User: What chemical problem does this site pose? The target is an actinomycete deazaflavin-dependent oxidoreductase of the nitroreductase family, and the binder is an 85-residue minibinder.

Target sequence: MTDPRTMNTQMAARILGSPADPVPEAGYALRVVRTRGRRSGEPRDTPIGVTRLHDRHYLVSPDTGRDWVRNLAAAPECTVLAGGESRPCTAVPAAGEEAASVVSTYLNAVTVPWALRAFPVAPDAPVEEIAAHLGSIAVFRLEDRS

Starting binder: HFSEEEAEEMREALQELYAETEAARRDYLRGKRRGDRAARRRFIAALRRLIARLIEIGEKSENPDLLSAAEIMVFFLRRELARAQ

Predicted starting complex, target first:
């Protein structure tokens, strides 16, 4: 049963109310990503894992159909939020070996089984196999906007 | 997939585990300066039980809001667990 407030909104508030730990290299941490809704133009806050690899930050989705992915495809400007931190970013699509390596990093860093099952590849899949699925997986590199 | 009755029963059991974990956290924090290893171990055990229960709930659910909430809760609980170890 869904109440008038979505659990998504409640969970975003929990992330915003907690101290922002640094995202570990080759690791993962939760943030709130504020996107522009592609239909409404209104801000949309989504809890999303941020993956760090080679000192760059990324967003990863197991499929391109998720609302936040479609929002970023239409308008790449976003804000990455945690308790006390606000980072204006541009979400730039990543491809090739970069994207495949980020997916591998994410799959080995996530903490719950259902996050793994959402992907069409296993955590130990070789980079070549992951690359073959990049048509259905979304990876964005987060670049600071100034 | 589970029924509405199953969901309510799981919610109630989860609330009990949260209450137990909160009590263990308070005891751990009170005993930290004196090196109370028993309170630390009880807090670690409570965190592990709550994490395991959240994972069990998520494994049985197809509700995306519940899955998102459970993942976020597990993330923060694992952060606490790492700090307590």

Reply: The binder has to cover greasy side chains while accommodating the polar groups among them. The target presents Met7, Met11, Leu30, Val112 and Trp114 alongside Tyr28, Asp21 and Arg117, and the binder meets them mainly with its third helix. Every structure and binding effect described here is computed, and none is measured.

User: The binder's Glu71 hydrogen-bonds to the target's Tyr28 and rests against Val112. What does changing glutamate 71 to aspartate do?

Reply: Computed binding is essentially unchanged, so the starting design remains the current lead. Asp71 still touches Val112 but loses the bond to Tyr28. Elsewhere, the binder's Asp65 meets the target's Pro4, and its Ala69 gains a backbone hydrogen bond with Asn8. These gains may offset the shorter reach.

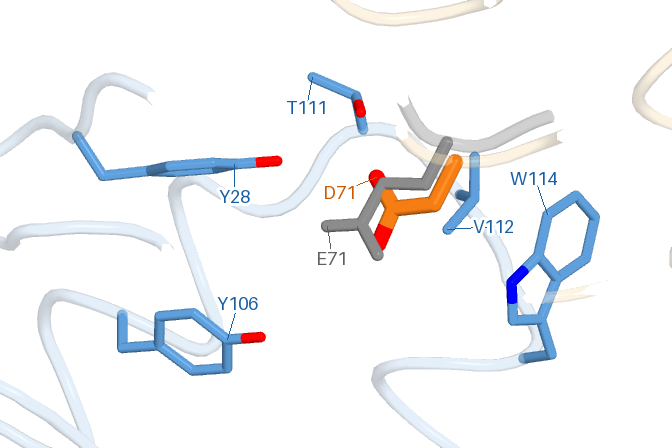
Glutamate 71 to aspartate, with the old side chain gray, the new one orange, and target residues including Tyr28 and Val112 blue. Only one of the repeated predictions is pictured each time, with dashes for its possible hydrogen bonds; the text goes by what most predictions agree on, which may be fewer bonds.

User: The binder's Val74 also lies against the target's Val112. What about valine 74 to leucine?

Reply: The predicted effect is neutral, and valine stays. Leu74 touches both Val112 and the target's Trp114, but the extra reach brings no evident benefit in this setting.

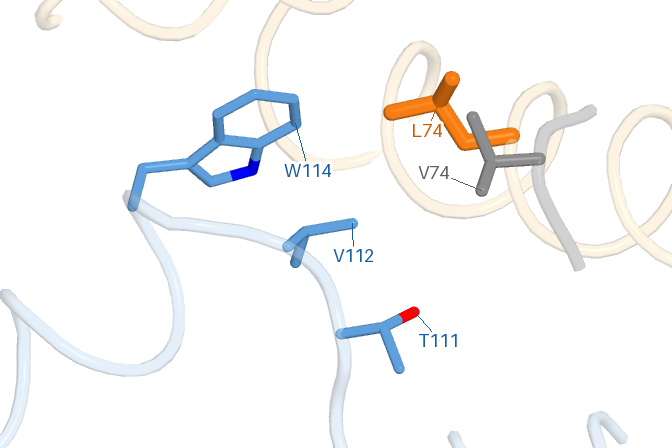
Valine 74 to leucine, beside the target's Thr111, Val112 and Trp114.

User: The binder's Leu67 packs against the target's Trp114 and shares a backbone hydrogen bond with it. How does leucine 67 to glycine fare?

Reply: Computed binding goes down. The prediction gives no reliable bound arrangement, so new contacts cannot be described. Glycine removes the side chain that covers the tryptophan and tends to loosen helices, and either could contribute.

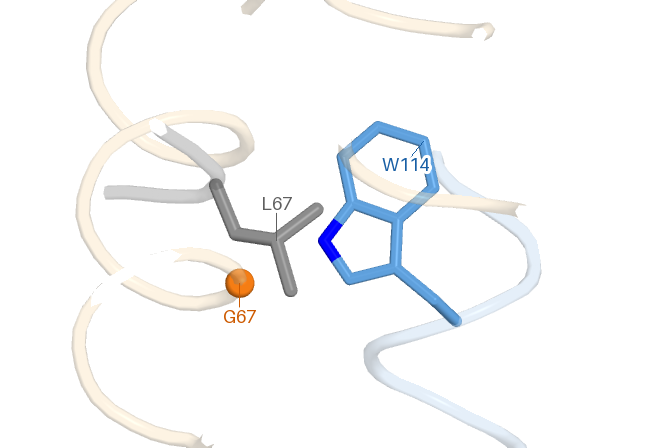
Leucine 67 to glycine, with the target's Trp114.

User: At that same contact with Trp114, what happens with leucine 67 to phenylalanine?

Reply: The predicted effect is strongly negative, and the binder's placement is again uncertain. Aromatic rings can pair well with tryptophan, but this broad, rigid one may not fit the space that leucine fills.

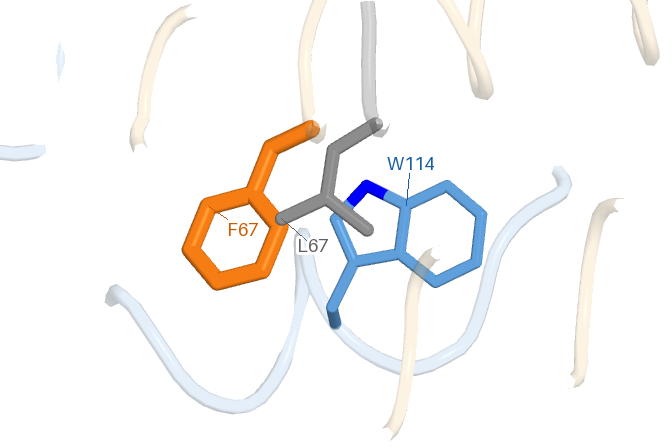
Leucine 67 to phenylalanine, with the target's Trp114.

User: The binder's Ala70 touches the target's Trp114 too. The next candidate changes alanine 70 to leucine.

Reply: Computed binding goes up, making this the current lead. Leu70 keeps the Trp114 contact and probably buries more of the ring than a methyl group can. The binder's Asn63 and Asp65 also settle against the target's Pro4, and Asp65 forms a salt bridge with Arg5, so the benefit may extend beyond one side chain.

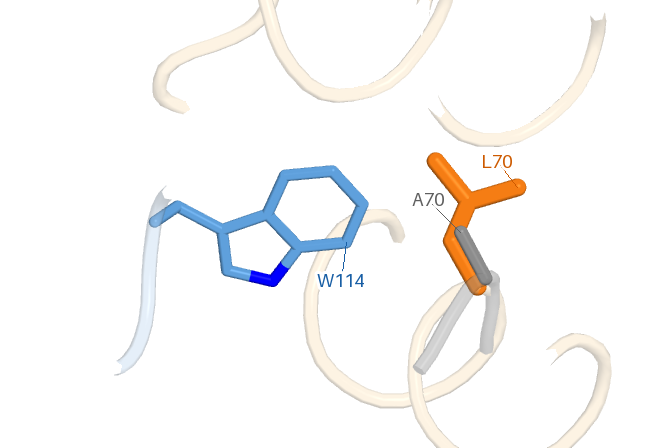
Alanine 70 to leucine, next to the target's Trp114.

User: With Leu70 now against the target's Trp114, what follows from leucine 70 to aspartate?

Reply: Computed binding goes down sharply, and no dependable docking emerges. Burying a carboxylate against a largely nonpolar ring would strip away its water with little in return. This fits a preference for hydrocarbon here, and leucine stays.

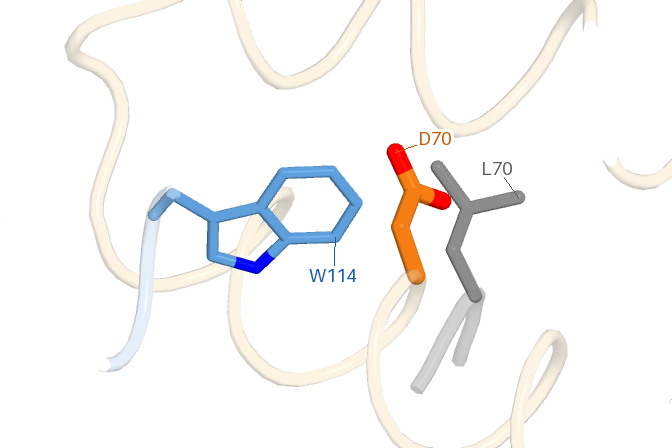
Leucine 70 to aspartate, next to the target's Trp114.

User: The binder's Ala7, in its first helix, has no consistent contact with the target. Does alanine 7 to methionine matter?

Reply: The prediction shows no real change. The methionine finds no lasting partner on the target either, which probably explains the indifference, and it is not kept.

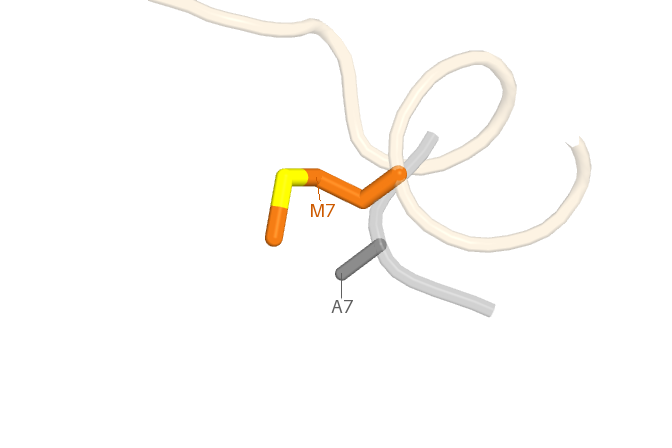
Alanine 7 to methionine on the binder, with no target residue near enough to be drawn.

User: In the current lead, the binder's Ala69 sits against the target's Met7, Asn8 and Met11. What about alanine 69 to serine?

Reply: This replacement has a negative predicted effect. Ser69 still touches Met7 and hydrogen-bonds to the target backbone at Pro4 and Asn8. However, the binder loses the salt bridge from Glu59 to the target's Arg117, along with contacts from Asn63 to Pro4 and Leu66 to Met7. The new bonds may pull the helix out of position while barely repaying the water they displace.

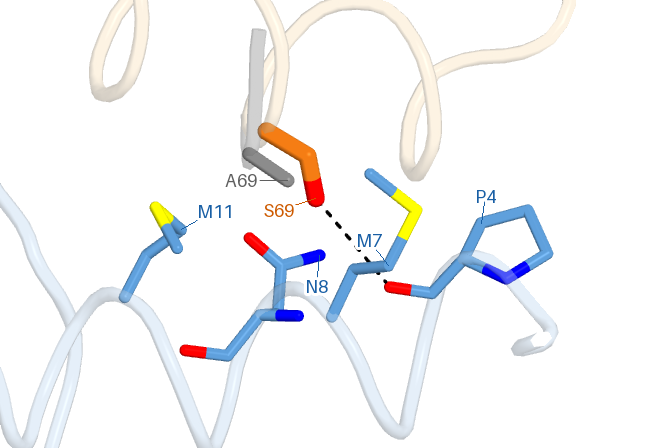
Alanine 69 to serine, among the target's Pro4, Met7, Asn8 and Met11.

User: Returning to the binder's Leu67, with its packing and backbone bond to the target's Trp114, what does leucine 67 to alanine do?

Reply: Computed binding goes down. Ala67 retains both kinds of contact, while the binder's Arg79 no longer packs against the target's Asp21. A methyl group presumably covers too little of the tryptophan, a reminder that a contact can survive and still be worth less.

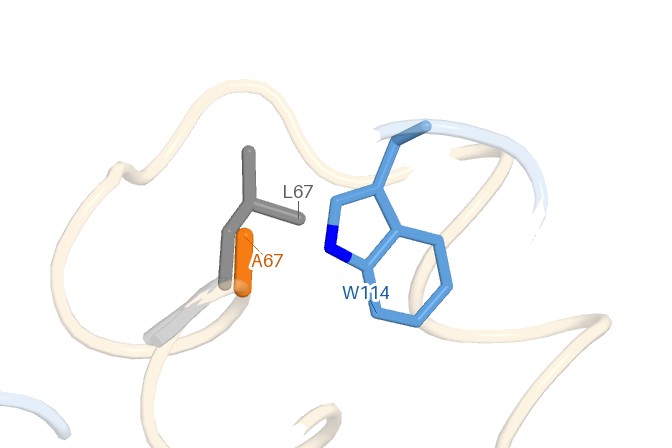
Leucine 67 to alanine, with the target's Trp114.

User: In the current lead, the binder's Arg79 lies against the target's Asp21 and forms a salt bridge with it. What is predicted for arginine 79 to glutamate?

Reply: Computed binding holds about level, and the current lead stands. Glu79 has no persistent target contact. Since even reversing the charge makes little difference, the salt bridge probably contributes little overall, as is common for ion pairs exposed to water.

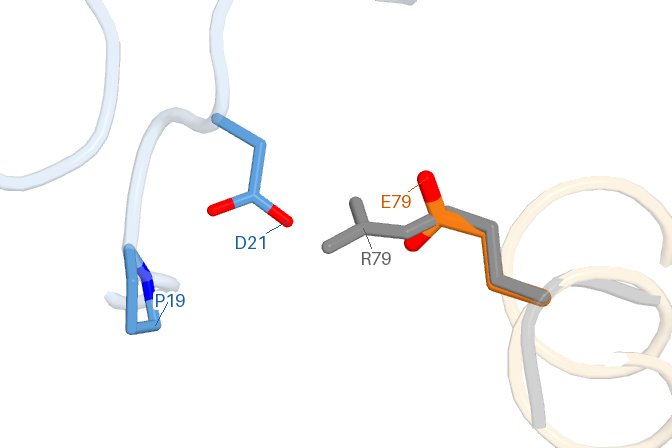
Arginine 79 to glutamate, near the target's Pro19 and Asp21.

User: Back at the binder's Ala69, against the target's Met7, Asn8 and Met11, how does alanine 69 to isoleucine compare?

Reply: The predicted effect is negative. Ile69 touches Met7 and Asn8 but not Met11. The binder's Glu59 loses its bridge to Arg117, while its Asn63 and Asp65 stop packing against Pro4 and Arg5, respectively. Taken with serine, this suggests a snug spot where either added bulk or a hydroxyl disturbs how the helix sits.

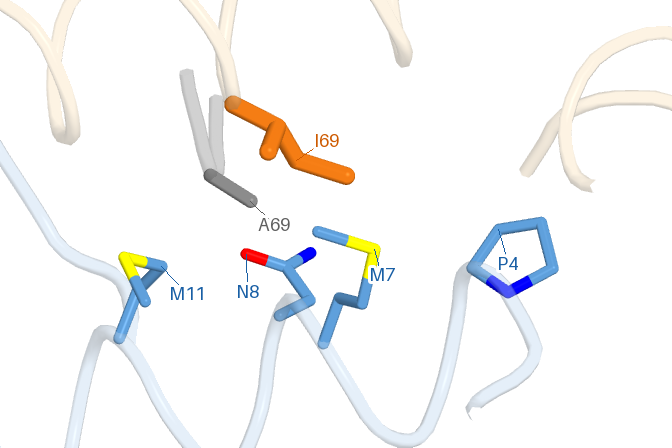
Alanine 69 to isoleucine, among the target's Pro4, Met7, Asn8 and Met11.

User: The binder's Glu71 still bonds to the target's Tyr28 and touches Val112. What about glutamate 71 to glutamine?

Reply: Here computed binding goes down. Gln71 stays on Val112 but hydrogen-bonds to the target's Tyr106 instead of Tyr28. The binder's Asp65 gains a backbone bond with Asn8, while contacts from Asn63 to Pro4, Ala69 to Asn8 and Ile72 to Ile15 disappear. Aspartate also gives up Tyr28 without a penalty, so the negative charge may matter more than that particular bond.

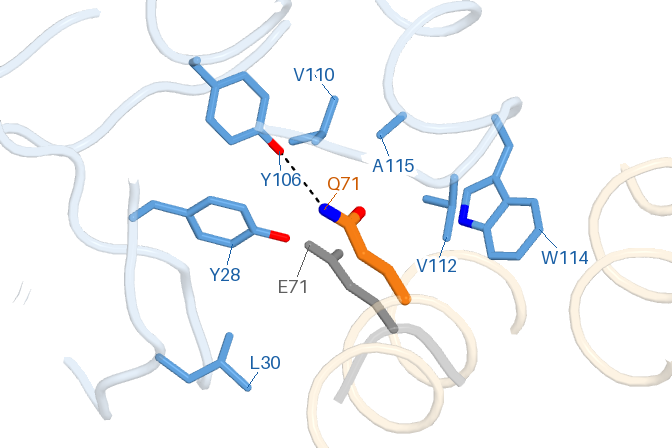
Glutamate 71 to glutamine, with target residues including Tyr28, Tyr106 and Val112.

User: Another candidate revisits the binder's Arg79, which packs and pairs with the target's Asp21. What does arginine 79 to isoleucine do?

Reply: Its predicted effect is positive, and it becomes the current lead, carrying Leu70 forward. Ile79 makes no stable contact with the target, so the contacts do not explain the gain. Removing the positive charge is unlikely to be the whole reason, since glutamate does that too.

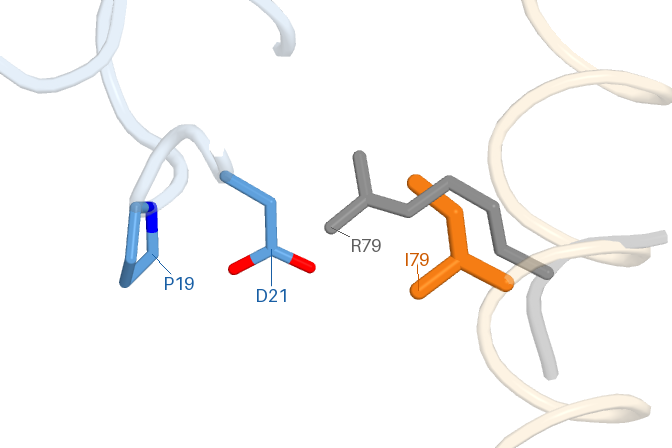
Arginine 79 to isoleucine, near the target's Pro19 and Asp21.

User: The binder's Leu67 retains its packing and backbone bond with the target's Trp114. How does leucine 67 to tyrosine turn out?

Reply: Computed binding goes down. Tyr67 touches Trp114, but the backbone hydrogen bond is gone. As with phenylalanine, the ring seems a poor fit, perhaps holding the two chains too far apart for that bond.

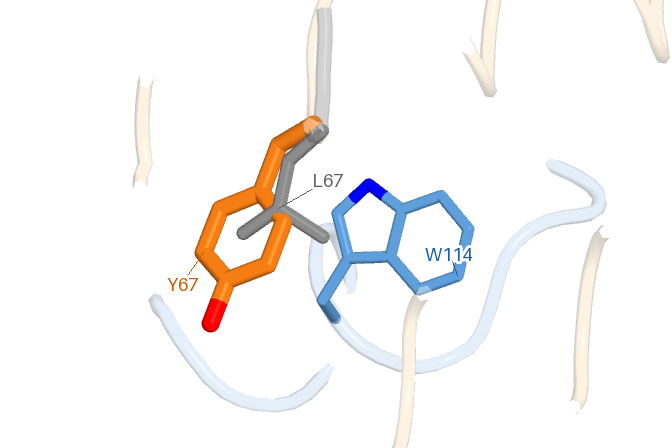
Leucine 67 to tyrosine, with the target's Trp114.

User: In the binder's second helix, Ile55 rests on the target's Pro113. What happens with isoleucine 55 to methionine?

Reply: Computed binding goes up, and this candidate takes over as the current lead. Met55 lies against Val112 and Trp114 instead, probably because its long, flexible chain can follow that nonpolar surface.

The binder's first helix also engages: Tyr18 meets the target's Met1, and Glu22 forms a salt bridge with Arg14, though the binder's Arg25 comes near that same positive charge. Meanwhile, the binder's Asn63 and Leu66 leave Pro4, and Asp65 stops packing against Arg5. The gain may therefore reflect a broader repositioning.

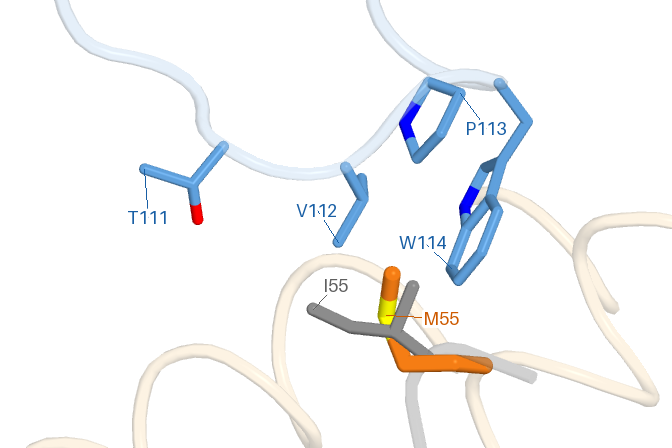
Isoleucine 55 to methionine, beside the target's Val112, Pro113 and Trp114.

User: With Met55 present, the binder's Leu67 still packs and bonds with the target's Trp114. What does leucine 67 to glycine do now?

Reply: The predicted effect is negative, and large. Gly67 keeps the backbone bond but loses the packing. The binder's Glu59 gains contact with Trp114 and a backbone bond with Arg117, while links from Glu22 to Arg14, Asp65 to Pro4 and Leu70 to Met7 vanish. Evidently the backbone bond cannot stand in for leucine's side chain.

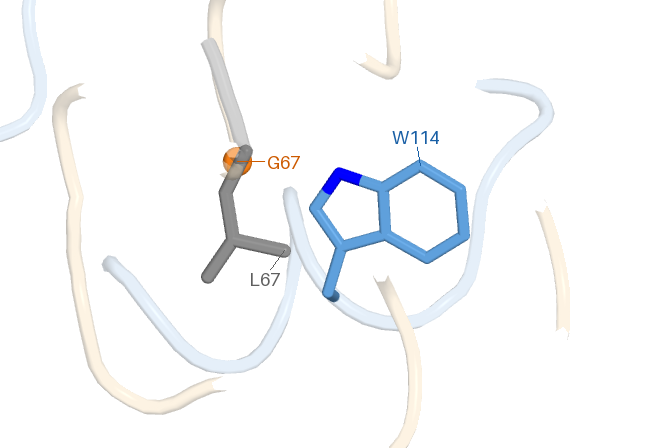
Leucine 67 to glycine in the Met55 binder, with the target's Trp114.

User: The binder's Val74 continues to touch the target's Val112. How does valine 74 to leucine fare in the current lead?

Reply: Computed binding goes down steeply. Leu74 touches Trp114 instead of Val112, and the binder's Met55 slips from Val112 to Pro113. The binder's Phe75 and Phe76 pick up Ala29 and Ser18, respectively, but its Glu22 and Arg25 move away from Arg14. Leucine probably competes with Met55 for space, which would explain why the same replacement is neutral in the starting design.

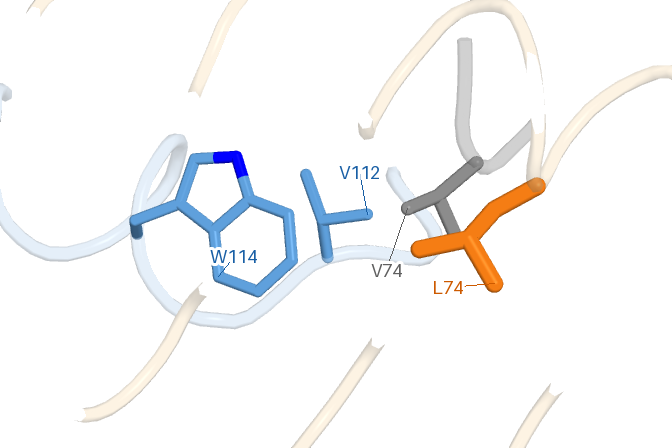
Valine 74 to leucine in the Met55 binder, beside the target's Val112 and Trp114.

User: Which design comes out best overall?

Reply: It combines alanine 70 to leucine, arginine 79 to isoleucine and isoleucine 55 to methionine. Its computed binding is far above that of the start, and its interface is predicted with confidence.

Final binder: HFSEEEAEEMREALQELYAETEAARRDYLRGKRRGDRAARRRFIAALRRLIARLMEIGEKSENPDLLSALEIMVFFLRIELARAQ

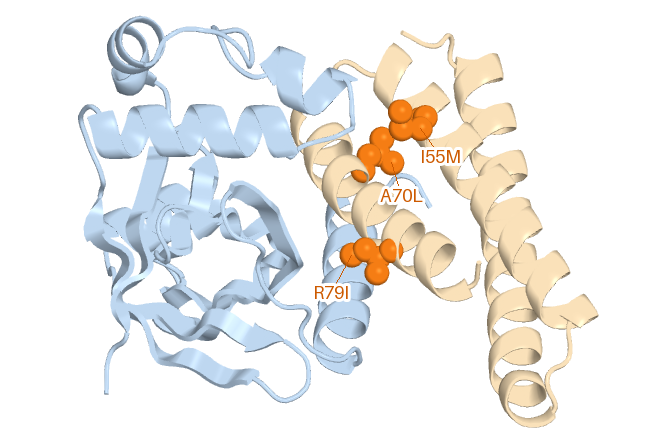
The whole final complex, with the target pale blue, the binder pale orange, and side chains that differ from the start as orange spheres.

User: What does this target want from a binder?

Reply: The predictions favor well-fitted nonpolar side chains around the target's Val112 and Trp114. On the binder, that means methionine at 55, leucine at 67 and 70, and a compact valine at 74 when Met55 is present. They also favor alanine at 69, facing the target's Met7, and an acid at 71, where glutamate bonds to Tyr28 and Tyr106 in the final model. Isoleucine is preferred at 79, for reasons that remain unclear.

The binder's Ile72, Met73, Phe75 and Phe76 together cover the nonpolar surface around the target's Met11 and Leu30. Its Glu22, Arg78 and Arg83 add polar links to Arg14, Thr111 and Asp21, respectively. None of these positions is varied, so their individual worth is unknown.

The predictions argue against small or aromatic residues at 67, serine or isoleucine at 69, aspartate at 70, glutamine at 71, and leucine at 74 alongside Met55.